Engineer: The target is 1-(5-phosphoribosyl)-5-[(5-phosphoribosylamino)methylideneamino] imidazole-4-carboxamide isomerase from Prochlorococcus.

Target sequence: MDLIPAIDLMNGKCVRLFKGDFNKRKDFTKEPHEQAKFWESEGAKYIHIVDLDAAKTGSPTNDKSIKKIAKTVNIPIQIGGGIRSQERIEQLFSYGIEKVIMGTSAIENKELVKDLSNKFPGRIIVGIDAKDGKVSTRGWLEQSNIFATDLVKEFSLFKIASFIVTDINTDGTLEGTNEEFIKSILEIQIFQ

Starting minibinder: FDGYEVRSVTFHPQFESEQVAVEVFRALEPTMRDFEARGGKSASELMRLLVAAIPEVLREAAAR

Predicted structure:
Amino acid sequence: MDLIPAIDLMNGKCVRLFKGDFNKRKDFTKEPHEQAKFWESEGAKYIHIVDLDAAKTGSPTNDKSIKKIAKTVNIPIQIGGGIRSQERIEQLFSYGIEKVIMGTSAIENKELVKDLSNKFPGRIIVGIDAKDGKVSTRGWLEQSNIFATDLVKEFSLFKIASFIVTDINTDGTLEGTNEEFIKSILEIQIFQ
Amino acid sequence: FDGYEVRSVTFHPQFESEQVAVEVFRALEPTMRDFEARGGKSASELMRLLVAAIPEVLREAAAR
């Protein structure tokens, strides 16, 4: 079981978002490829990349950094952020990325995920953000009656790699601010 | 999600310093190893263990 460190990219730099707030970010001093090499040297077996610019704007502006990370480390890489097409996935694979993460785009277009999973078996991860067992995205808040477990069952019929999920139940207590913060920085990858 | 096999945990190093992030990374590895060695498979149990482990690391790091 692997602990996978994340590298968040914005404007070609490693950034640190306090509780996911873009207004509370701090930049790391290392270049993205140096940060990835640092985690590899600490014993990491995988790297997780979040392309915050692509996620926010849909425009992939961090590809120089992504390519340099892939050339620098020898461990596999998974990446998310703004991934909505076969063309983008093929481009990322050409950089040396092992797996891609589709979050909102997977929920919005399940037929696309089905088609892509057939073309690229075992290389697509479905990201599911949940709150109180229901799917939670900005575009899905008006449709909050979708259970995350039902979504997992549906995508499990496709040739996906795995799921990355949030809001894992810890016996129902969320009263501690440290507990909520700690849960916000951890994502569990599952598969069936 | 407790009926599913846990493969990995993604760790977002959202801490005050790189040193604190490294200390948390190193502390979580034994917790995950022990969980796996005991035949642990519940995502909820794993998350509970990680939520319990991190505050102690943060308190020790803050004392320095």

Analyst: Every structure and outcome here is predicted, not measured.

Engineer: What do the binder changes V6M and P13W do in the first trial?

Analyst: Predicted affinity falls sharply. Both sit in loops. M6 keeps valine's contacts with target M1 and I188, but W13 trades target A6 and W39 for Q35. Tryptophan may be too bulky for the proline's place, though neither change is tested alone.

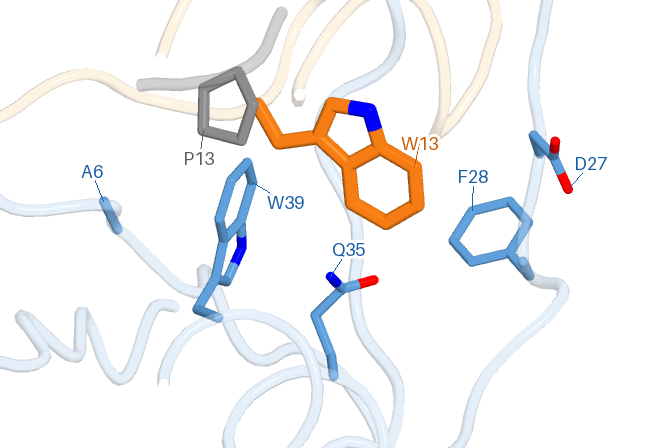
P13W near target A6, Q35 and W39, with the old side chain gray, the new orange and target residues blue. In every panel, a dashed line is a polar contact in that particular model; the text follows the consensus of the predictions, so the two can differ.

Engineer: How about F1L, E18Y, F35Q and L50V?

Analyst: They are predicted to destabilize the complex severely, and no reliable pose emerges. In the parent, F1 lies against target A148, V152 and I190, F35 against M1, and L50 against L186, while E18 pairs with target K30. Smaller or more polar replacements could weaken those hydrophobic contacts, but that is a guess.

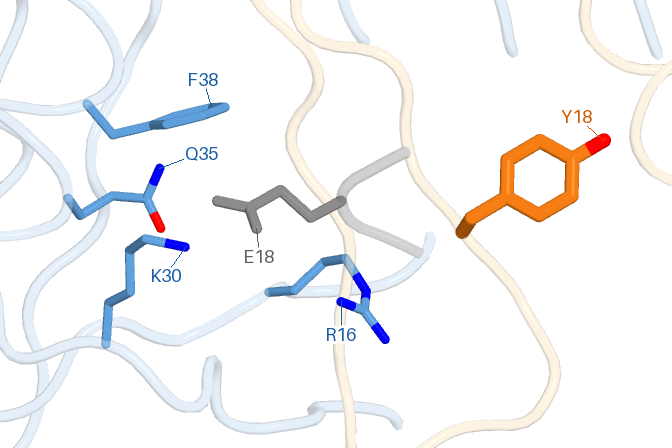
E18Y laid onto the parent's pose, near target K30 and F38.

Engineer: And E5A, H12Y, E18S and M32E?

Analyst: Predicted affinity drops steeply. A5 keeps its backbone bond to target F191, and Y12 actually adds contacts. However, S18 loses the salt bridge to target K30, and E32 puts a charge where methionine covered target L3, close to the acidic D2. That mismatch may contribute.

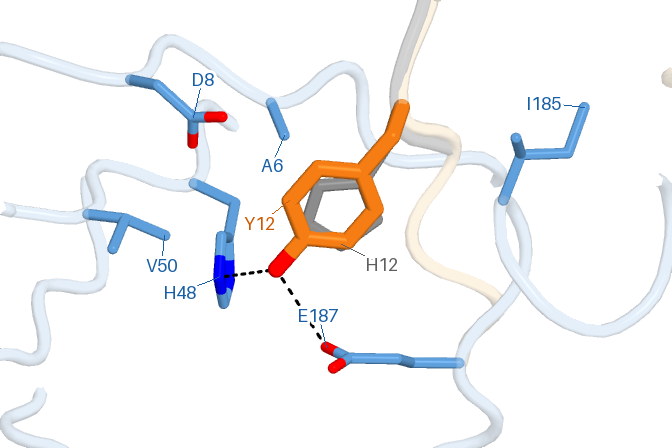
H12Y among target A6, D8, H48, V50, I185 and E187.

Engineer: What about R7H, F15W, E18N and R26H?

Analyst: Predicted affinity holds about level. H7 preserves the strand's backbone bond to target Q189, and W15 still touches target F181. N18 and H26 exchange salt bridges for hydrogen bonds to target Q35 and E42, respectively, so neither bridge appears essential.

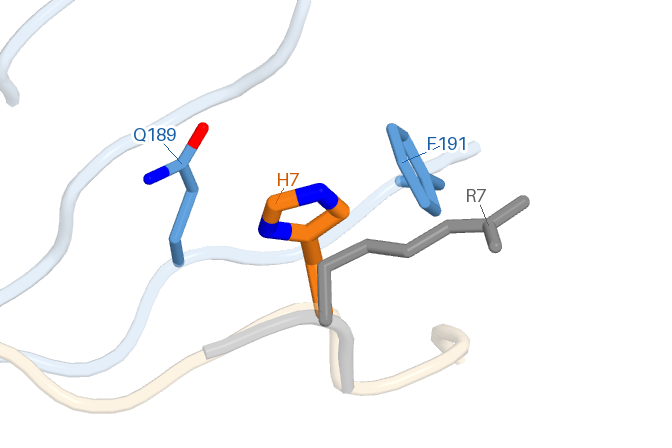
R7H beside target Q189 and F191.

Engineer: Next are S8N, Q14A, E18R and R48A.

Analyst: These are predicted to destabilize the complex. N8 retains the strand pairing, but A14 gives up most of glutamine's packing on target L17, F181 and I185. R18 brings positive charge near target K30, and A48 loses the salt bridge to target D171. The cost may be shared.

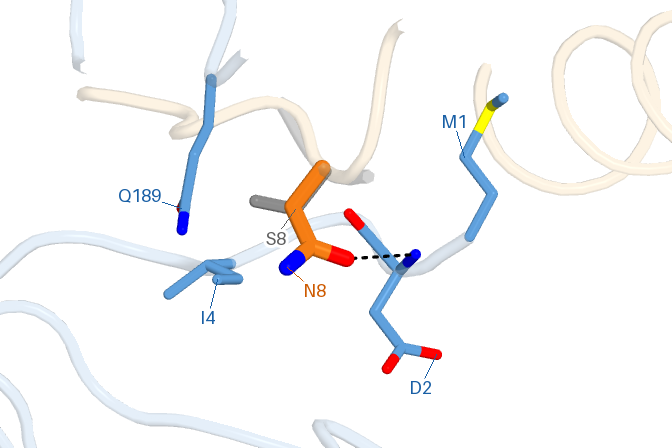
S8N near target D2, I4 and Q189.

Engineer: What happens with F15P and L50I?

Analyst: Predicted affinity falls. I50 still meets target L186, but P15 leaves target F181 and I185 for the region around K26 and F28. The loop also loses this position's backbone bond to target R16, which both phenylalanine and tryptophan make. Proline is the likelier cause.

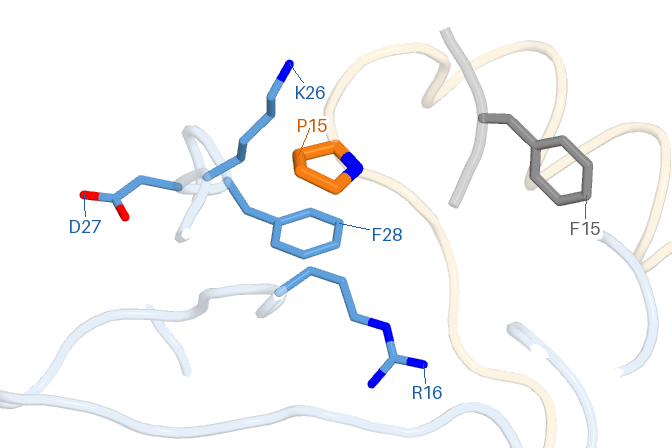
F15P near target R16, K26, D27 and F28, with the old binder laid onto the new pose.

Engineer: And V6A, E16A, F25I and R48E?

Analyst: There is little change in predicted affinity. A6 and A16 only graze the target, E48 loses target T170 and D171, and I25 keeps just target L3 and W39 from phenylalanine's broader patch. Binder Y4 gains a hydrogen bond to target S156, but the contacts don't fully explain this tolerance.

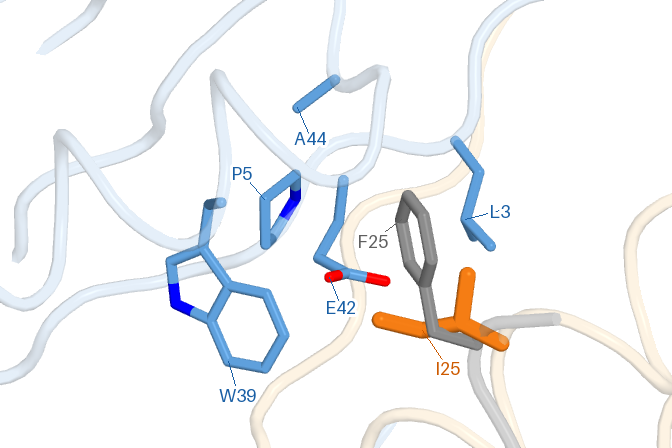
F25I near target L3, P5, W39, E42 and A44.

Engineer: How do R7Y and L28D fare?

Analyst: Predicted affinity plunges, leaving no dependable pose. The parent's L28, in the first helix, rests on target L3, where aspartate would be costly to bury. Since position 7 accepts histidine, I suspect L28D more, without being able to clear tyrosine.

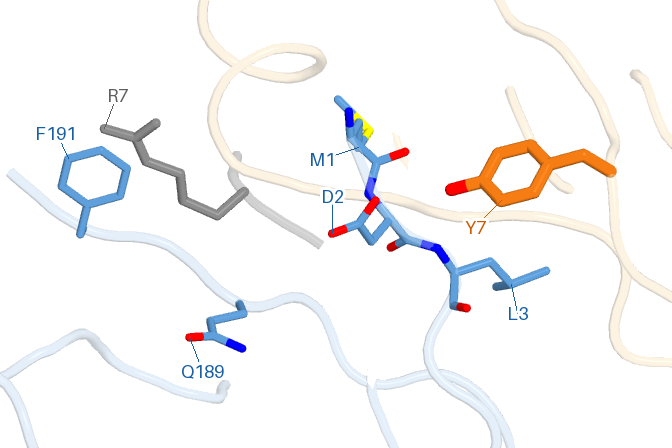
R7Y laid onto the parent's pose, near target Q189 and F191.

Engineer: What about G3R, Y4F, H12N and P13M?

Analyst: The set is predicted to destabilize the complex greatly. R3 approaches the like-charged target K153, and F4 loses target Q192. N12 drops histidine's packing on target A6 and hydrogen bond to E187, while M13 also leaves A6. Rearranging this loop may be costly.

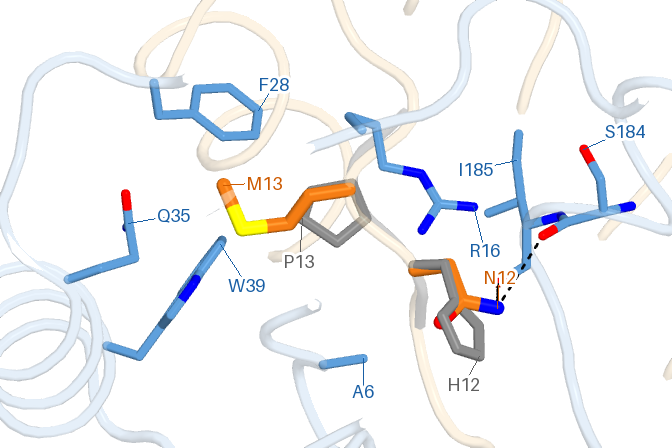
H12N and P13M near target A6, R16, W39 and I185.

Engineer: And R7L with A43V?

Analyst: Predicted affinity is essentially unmoved. L7 keeps the backbone bond to target Q189 and adds one to D2, while V43 touches target I188 as alanine does. The strand pairing apparently doesn't need arginine.

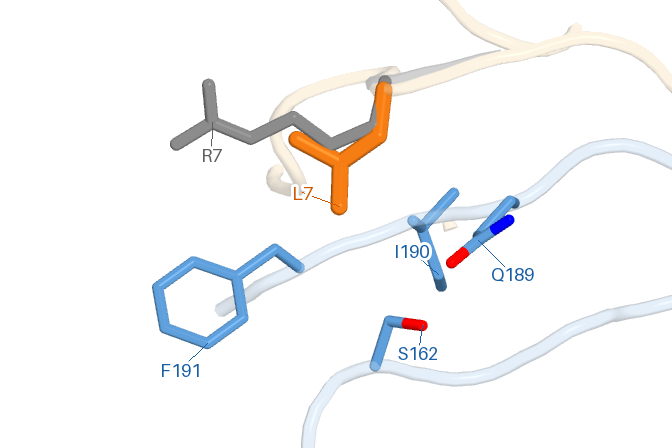
R7L beside target Q189, I190 and F191.

Engineer: What do R7E, T10I, Q14R and E16D do?

Analyst: Predicted affinity rises, and this becomes the parent. E7 forms a salt bridge with target K99, and D16 another with target K26. I10, whose branched side chain suits a strand, extends threonine's packing from target H48 to I164 and E187. R14 trades some packing for a bond to the backbone of target S184. Charge matching and hydrophobic coverage may both help.

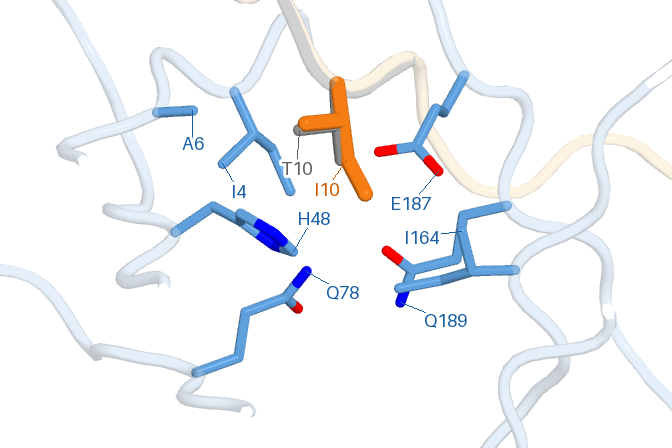
T10I among target H48, I164 and E187.

Engineer: Next come S17D and V20T.

Analyst: The predicted stability of the complex stays about the same. Neither original residue holds steady contact with the target. D17 only brushes target R16 and T20 stays clear, which probably explains the indifference.

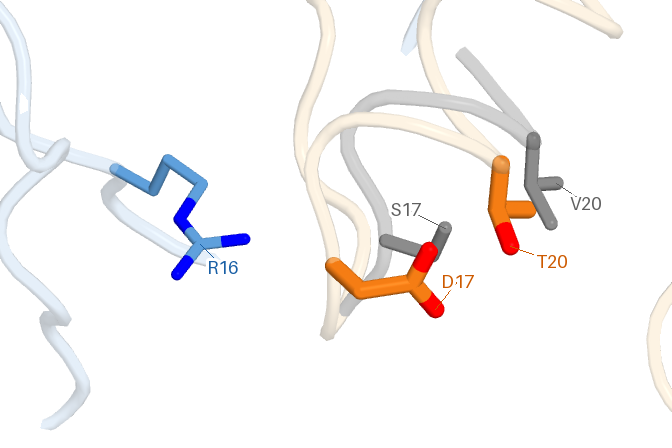
S17D and V20T, with target R16.

Engineer: How about E29L and P55A?

Analyst: The pair is predicted to stabilize the complex, and both carry forward. L29 settles onto target L3, which glutamate hardly reaches. A55 largely withdraws from target I182, but binder L58 now meets it, and I54 reaches target L186. Removing proline may let the second helix sit better. The gain comes despite losing E18's bridge to target K30.

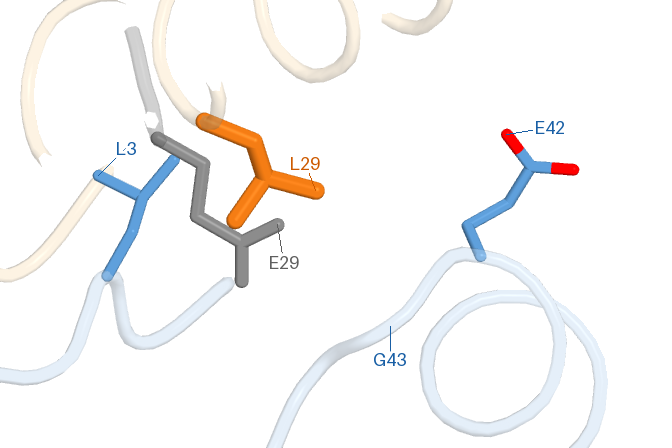
E29L near target L3, E42 and G43.

Engineer: And P13F with D16W?

Analyst: Predicted affinity declines. F13 touches more of the target, adding P5, I7 and Q35, but binder F15 loses its backbone bond to target R16. W16 swaps the salt bridge with target K26 for packing on I185. The larger rings may distort the loop.

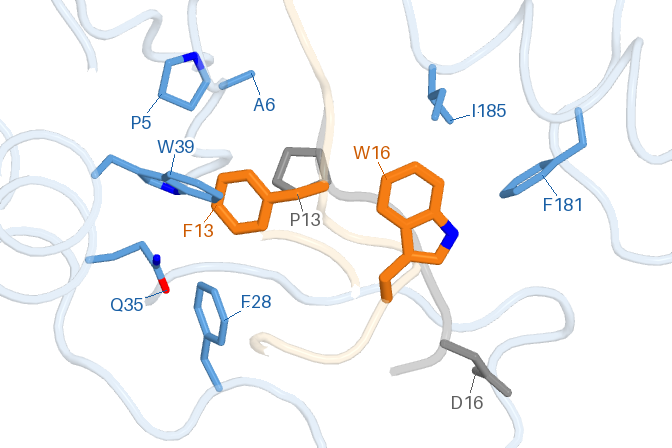
P13F and D16W near target P5, Q35, W39 and I185.

Engineer: What about E5P and M47R?

Analyst: They leave predicted affinity roughly unchanged. P5 maintains the backbone bond to target F191. R47 abandons methionine's packing on target L186 and I188, while binder E18 gains a salt bridge to target R16, perhaps compensating.

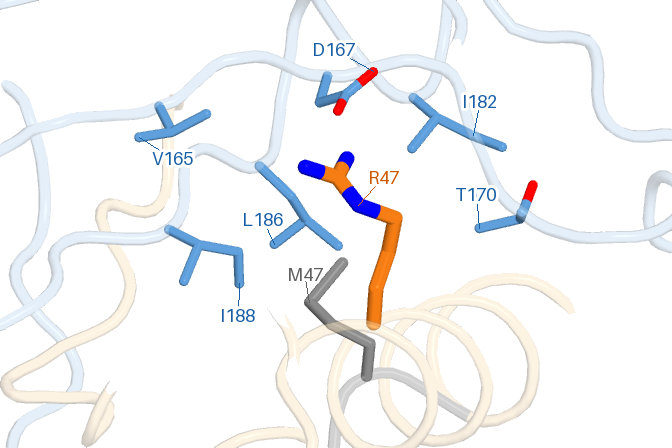
M47R near target D167, I182, L186 and I188.

Engineer: And V22G, M32L, E36A and L46Q?

Analyst: Predicted affinity falls a long way. G22 nearly loses target F38, and glycine tends to weaken helices. L32 no longer reaches target D2, A36 cannot hydrogen-bond to the backbone of target M1, and Q46 leaves M1 altogether. Together they probably loosen the hold on the target's N-terminus.

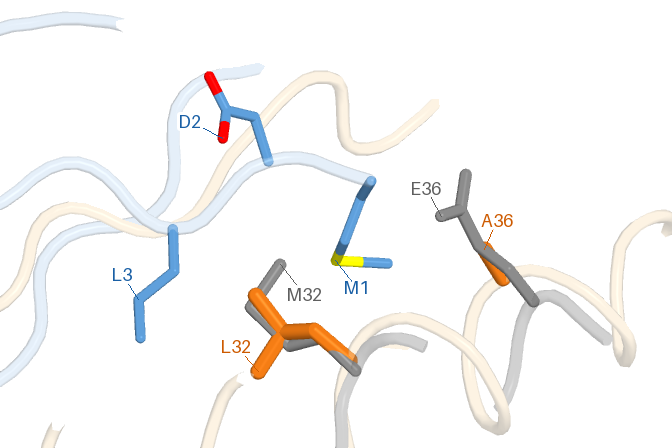
M32L and E36A beside target M1, D2 and L3.

Engineer: Which design is best overall?

Analyst: The one carrying R7E, T10I, Q14R, E16D, E29L and P55A. Its predicted affinity is far above the starting design's, and its modelled interface is confident.

Final sequence: FDGYEVESVIFHPRFDSEQVAVEVFRALLPTMRDFEARGGKSASELMRLLVAAIAEVLREAAAR

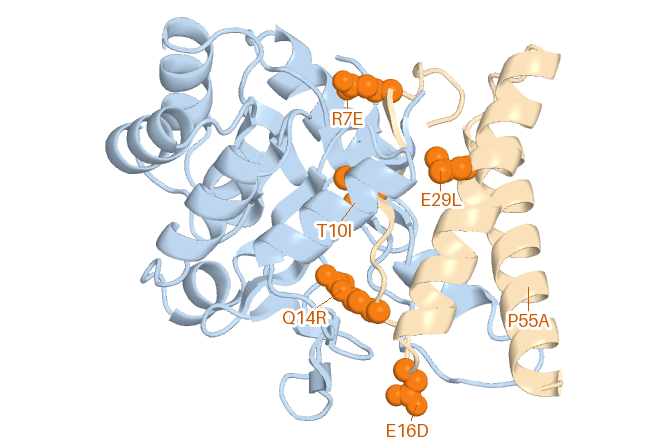
The final complex, with the target pale blue, the binder pale orange and changed side chains as orange spheres.

Engineer: What does this target want from a binder?

Analyst: The predictions favor a strand at binder positions 7 to 11, backbone-bonded to target D2, I4 and A6 on one side and E187 and Q189 on the other, with hydrophobic V9, I10 and F11. They favor nonpolar binder residues around it: F1 near target V152, F25, L28, L29 and M32 over target L3, F35 and L46 on target M1, and L50, I54 and L58 along target I182 and L186. Acidic side chains at binder 7 and 16 complement target K99 and K26, and the final R14 pairs with target D8.

In the binder's loop, the predictions favor keeping H12, P13 and an aromatic residue at 15. They argue against bulk at 13, charge at 28 or 32, and like charges facing target lysines. Because every trial combines changes, these preferences for individual positions remain inferences.